Designing a Minibinder for a Herbaspirillum Phosphopantetheine-Binding Protein

A serine flanked by an aspartate and a leucine is the most distinctive residue of the site on our target, a phosphopantetheine-binding protein from Herbaspirillum. In carrier proteins, this motif typically marks where the phosphopantetheine arm attaches.

The target sequence: MEWINIINEVVPYTMGGARNGVKLTGEEESFYDVGLDSLDVAALSVYLCEVLAVPPSVERNGDLGNIADMIAFLDQHAVRRNLTVPQIRALLD

The starting design, a helical minibinder of 85 residues: QSSRKEYRRVRRMIELLVEELDKLLKDKALSPKGRAEYAHLRRRAQLAARILDSLSDETLRDIYETAQEYYDQVRREERAAERQA

This is the structural model for those sequences.
Amino acid sequence: MEWINIINEVVPYTMGGARNGVKLTGEEESFYDVGLDSLDVAALSVYLCEVLAVPPSVERNGDLGNIADMIAFLDQHAVRRNLTVPQIRALLD
Amino acid sequence: QSSRKEYRRVRRMIELLVEELDKLLKDKALSPKGRAEYAHLRRRAQLAARILDSLSDETLRDIYETAQEYYDQVRREERAAERQA
């Protein structure tokens, strides 16, 4: 599953109903371009790391709001791979 | 890597925001939609606090500004609710 699709599955869990219309279409935008703020993105990052079992000690480089940087970070550090949508939802519920 | 100063500054601002949200969420006049939105904001603030030590100073400044704006908004909401009571 593409990283954009995984991120889009996690976004509703960070915001509840407030951000239901947010959908990323590519990595060339920033999270801020689609209406998320820095608290939204920080919370999203926590949920993504939990779903993908990224170790909590891993340092971040780059801009938290940069979608390409987030994807590179997840691609480099994710331990849990090849998740299905039901598996992602089960980890977040 | 965060500096200790920026980390402490942001952590304190988030703590203040969460405390003010706790007060606002006790307000019986808050609409169900508003209550849900502020409850989610509280959750996002608490989650953000868990990763502050892994963020750059630039990102910490962005989070501080966002948290401060929400804090001011919550304070305005509280004052408006008091006038209607």

All structures here are modelled, and all outcomes are predicted from them rather than measured. Each step is built on and compared with the current lead, initially the starting design.

Q: What happens with L47Y/A48D/R50Y, all in the binder's second helix?

A: It ranks far worse. Binder Leu47 had rested against target Ala43, Val46 and Tyr47, Ala48 had grazed target Leu39 and Ala42, and Arg50 had formed a salt bridge with target Glu50. The variant cannot be placed reliably. Putting a charge beside nonpolar residues and removing an ion pair could both cost something.

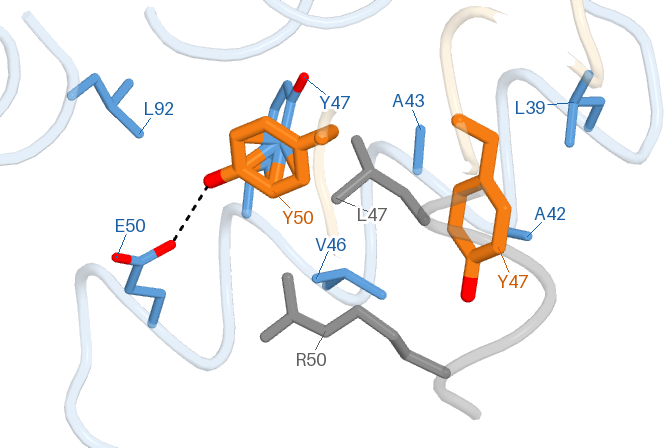
L47Y and R50Y near target Ala43, Val46, Tyr47 and Glu50, with old side chains gray, new ones orange and target residues blue. Each close-up shows one of several predicted models, with close polar atoms joined by dashes; the text follows the consensus of the predictions, so the two can differ.

Q: How about R44P/A48M/R50T, on the same helix?

A: Predicted affinity falls sharply, and the binding position becomes uncertain. Binder Arg44 had paired with target Asp40 and leaned on Thr14 and Ala43. Both salt-bridging arginines are gone and proline tends to break helices, though we cannot apportion the blame.

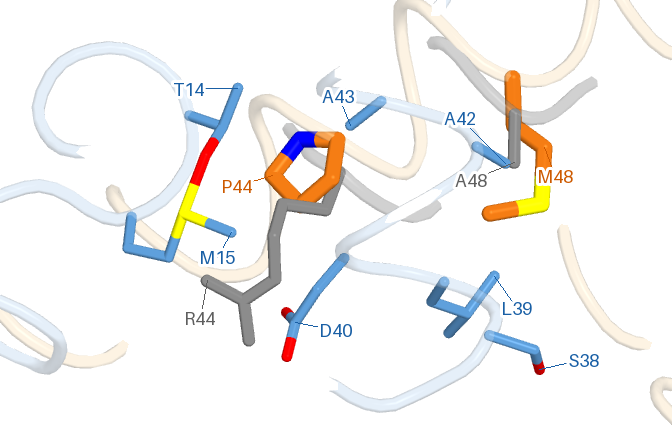
R44P and A48M overlaid on the earlier pose, near target Thr14, Leu39, Asp40 and Ala43.

Q: What does R50Q/I51V/A67G do, across the second and third helices?

A: This ranks much worse. Binder Gln50 only brushes target Val46 and Glu50, with no salt bridge. Val51 keeps target Val46 but trades Ala42 for Arg60, and Gly67 loses alanine's faint touch on target Leu39. Binder Arg44 gains a salt bridge to target Asp37, which apparently does not compensate.

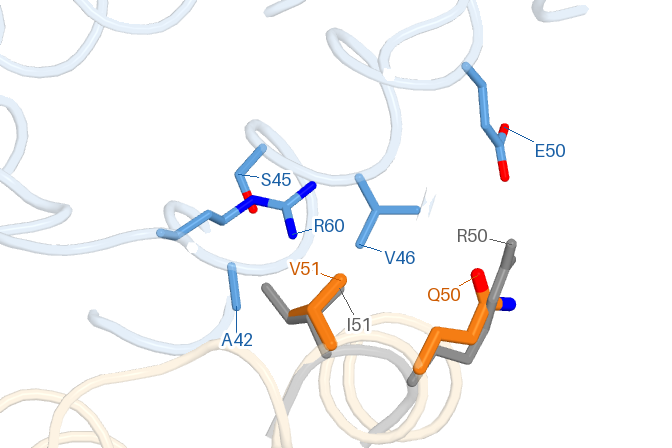
I51V and R50Q with target Ala42, Val46, Glu50 and Arg60.

Q: And I51M alone?

A: The ranking is about the same. Methionine keeps isoleucine's contacts with target Ala42 and Val46 and also reaches Ser45 and Arg60. Touching more need not help, perhaps because a flexible chain costs more to hold still. Binder Ile51 stays.

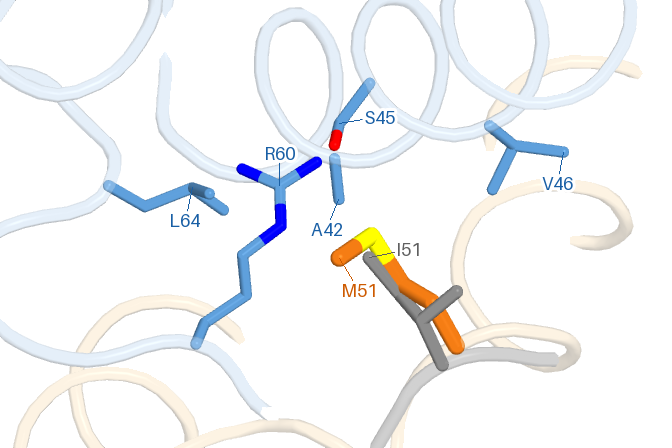
I51M with target Ala42, Ser45, Val46 and Arg60.

Q: What comes of A45V in the second helix?

A: Predicted affinity holds roughly steady. Valine settles against target Leu39, which alanine hardly reached. Meanwhile binder Arg44 shifts from target Thr14 and Ala43 toward Asp37 and Leu39, and binder Thr59 loses target Leu64. Gains and losses may cancel, and the change is not kept.

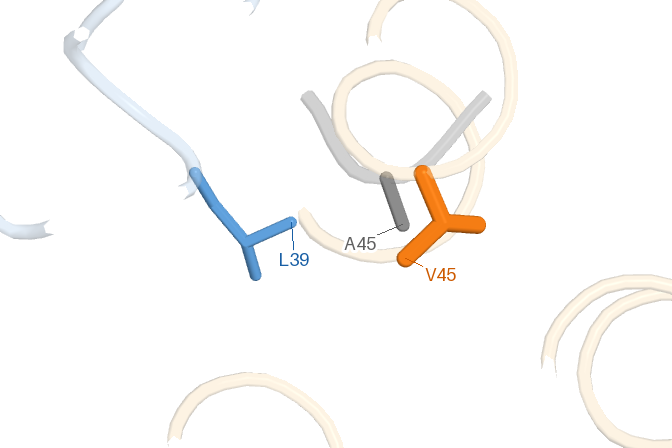
A45V beside target Leu39.

Q: What about Q1S, at the binder's amino terminus?

A: It ranks level with the current lead. Neither residue makes lasting contact with the target.

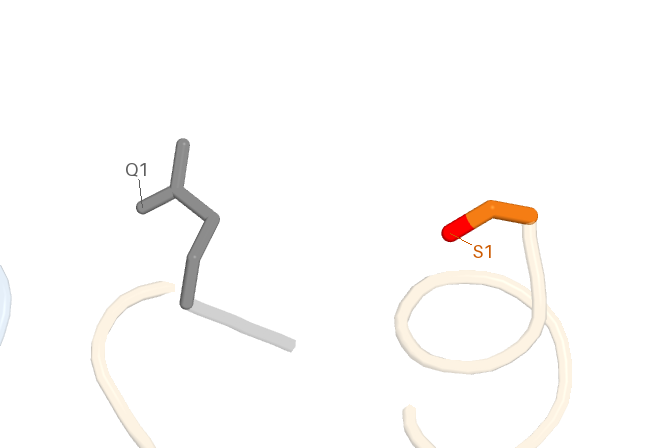
Q1S, with the old binder overlaid on the new pose and no target residue close enough to draw.

Q: How does L17P fare, in the first helix?

A: It ranks far worse, with no dependable model of the complex. Binder Leu17 only grazed target Leu39, so the likelier explanation is that proline disrupts the binder's own fold.

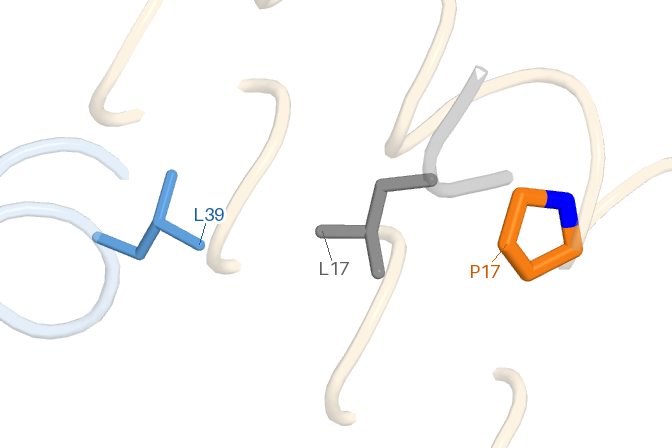
L17P overlaid on the earlier pose, near target Leu39.

Q: Suppose we make A45V/T59D/Y70F, in the second and third helices?

A: Predicted affinity falls steeply, and no convincing placement emerges. Binder Thr59 had touched target Leu64, while Tyr70 lay against target Asp37 and Leu39, hydrogen-bonding to the aspartate. Phenylalanine lacks that hydroxyl, and the new aspartate brings negative charge toward an acidic region. Since A45V alone was tolerated, suspicion falls on these two.

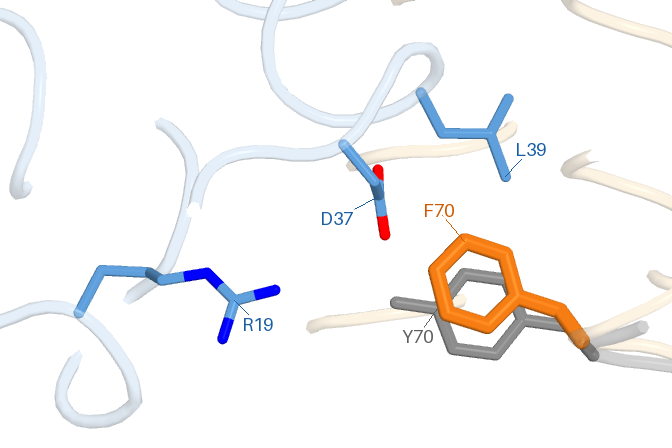
Y70F overlaid on the earlier pose, near target Arg19, Asp37 and Leu39.

Q: What does A45K do by itself?

A: The design ranks much worse and has no trustworthy bound position. Alanine and valine both fit here beside target Leu39, which suggests lysine is too long or too charged for the spot.

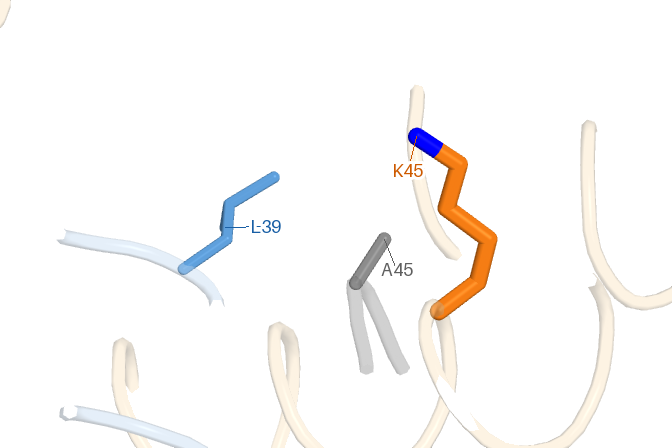
A45K overlaid on the earlier pose, beside target Leu39.

Q: And T59N, early in the third helix?

A: Predicted affinity rises. Threonine simply rested on target Leu64. Asparagine keeps that contact and hydrogen-bonds to the backbone of target Gly62 and Leu64. Its amide can both donate and accept, which probably suits the free backbone groups of a loop. This becomes the current lead.

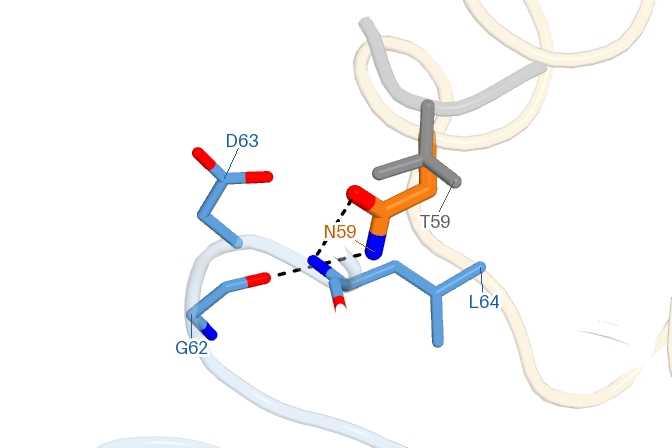
T59N with target Gly62, Asp63 and Leu64.

Q: What follows from R44Y/L47K/A48W in the second helix?

A: It ranks far worse, leaving the docking unresolved. The binder gives up the arginine paired with target Asp40, puts a charge where leucine met target Ala43, Val46 and Tyr47, and adds bulk near target Leu39 and Ala42. Any of these might be responsible.

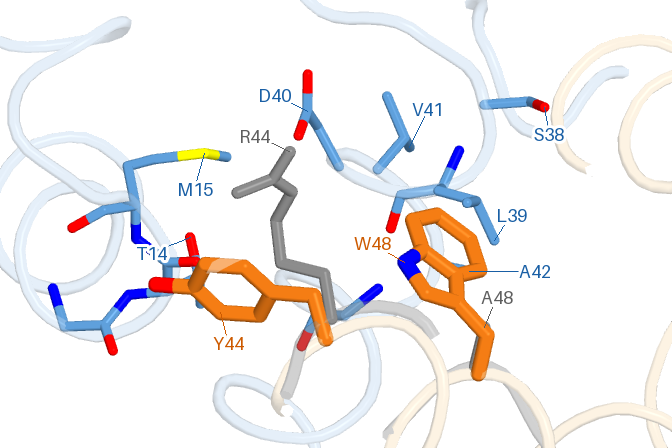
R44Y and A48W overlaid on the earlier pose, near target Thr14, Leu39, Asp40 and Ala42.

Q: What follows from G34D/A36I/S54T in that same helix?

A: It ranks better, and all three changes join T59N in the current lead. Binder Thr54 keeps serine's backbone-to-backbone hydrogen bond with target Arg60 and, with an extra methyl group, now nestles against target Ser57 and Val58. The backbone of binder Ile63 also gains a hydrogen bond to target Ser38. Binder positions 34 and 36 have no consistent target contact before or after, though replacing glycine may steady the helix. No single change can claim the gain.

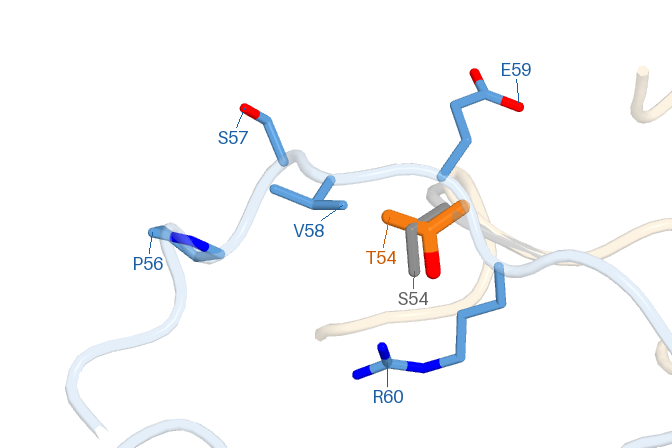
S54T with target Ser57, Val58 and Arg60.

Q: How does T66D fare, in the third helix?

A: Predicted affinity is essentially unchanged. Aspartate retains threonine's hydrogen bond to target Ser38 and adds one to its backbone, but loses target Leu39 and sits near the like charge of target Asp37. These effects plausibly offset each other, and binder Thr66 stays.

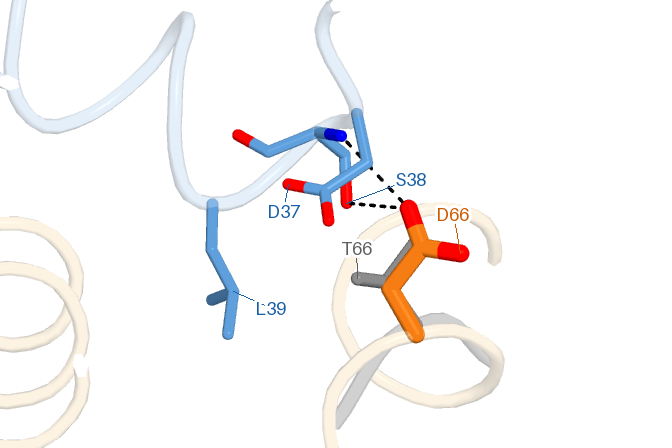
T66D with target Asp37, Ser38 and Leu39.

Q: What about D72G, farther along that helix?

A: The ranking hardly moves. Neither residue engages the target steadily, and the current lead stands.

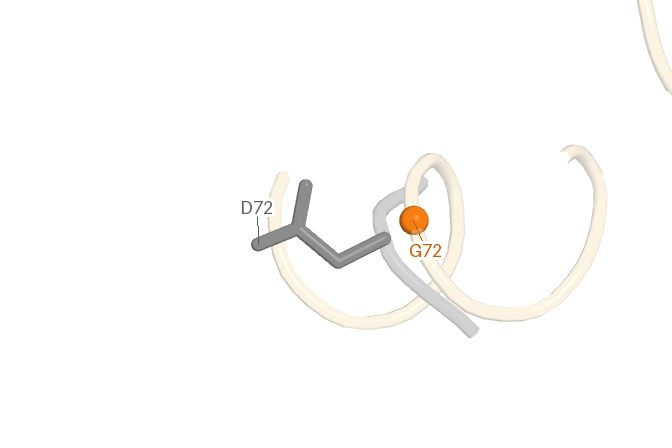
D72G, with no target residue close enough to draw.

Q: What happens with L47M/R50F/T66H, spanning the second and third helices?

A: Predicted affinity falls a long way, and the complex cannot be modelled with confidence. Phenylalanine cannot replace the salt bridge to target Glu50. The other changes may disturb the leucine's former fit around target Val46 and the threonine's hydrogen bond to target Ser38.

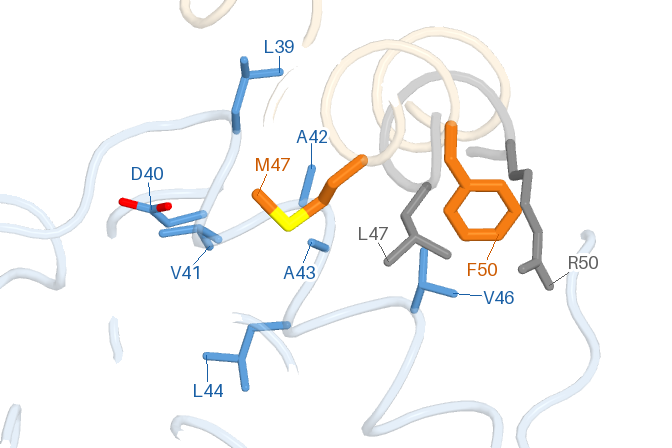
L47M and R50F overlaid on the earlier pose, near target Ala42, Ala43 and Val46.

Q: And L17S/L47A/N59R, one change in each helix?

A: This ranks far worse, without a reliable bound arrangement. Serine may weaken the binder's core, alanine offers less surface to target Ala43, Val46 and Tyr47, and arginine is unlikely to reproduce asparagine's bonds to the target loop. Their separate effects are unknown.

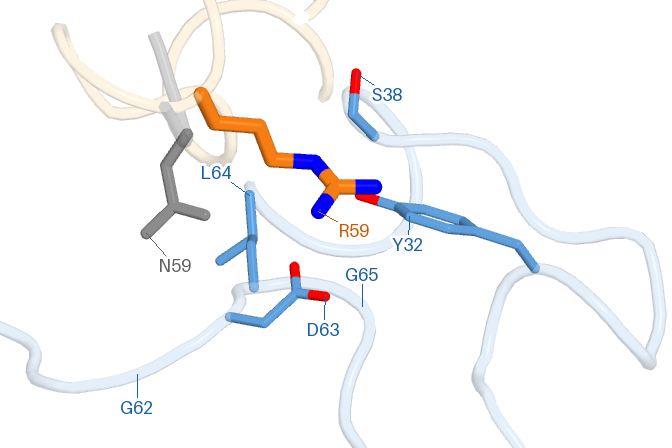
N59R overlaid on the earlier pose, near target Gly62, Asp63 and Leu64.

The best design overall carries G34D/A36I/S54T/T59N. It ranks better than the start, and its interface is confidently predicted.

Its sequence: QSSRKEYRRVRRMIELLVEELDKLLKDKALSPKDRIEYAHLRRRAQLAARILDTLSDENLRDIYETAQEYYDQVRREERAAERQA

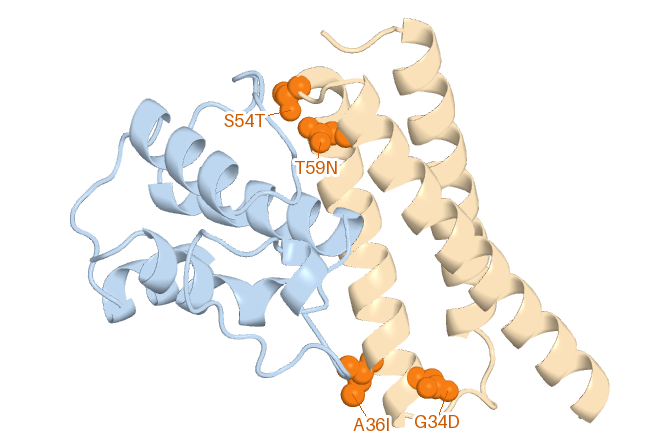
The whole final complex, target pale blue and binder pale orange, with side chains that differ from the start as orange spheres.

So what does this target want? The predictions favor a nonpolar centre, with binder Leu47 and isoleucine or methionine at 51 covering target Ala42, Ala43, Val46 and Tyr47. Flanking it, binder Arg44 and Arg50 pair with target Asp40 and Glu50. Every step replacing binder Arg44, Leu47 or Arg50 ranks far worse, although none changes them alone.

Around the target's Asp37, Ser38 and Leu39, the favored designs offer hydrogen-bonding side chains, binder Thr66 and Tyr70, and a small nonpolar one at 45. Along the target loop from Ser57 to Leu64, they offer binder Asn59, the clearest single gain, and Thr54, whose support comes only from a combination.

The predictions argue against proline inside the binder's helices and lysine at 45. More tentatively, they discourage charge or bulk at 48, charge at 47 or 59, and giving up either salt bridge.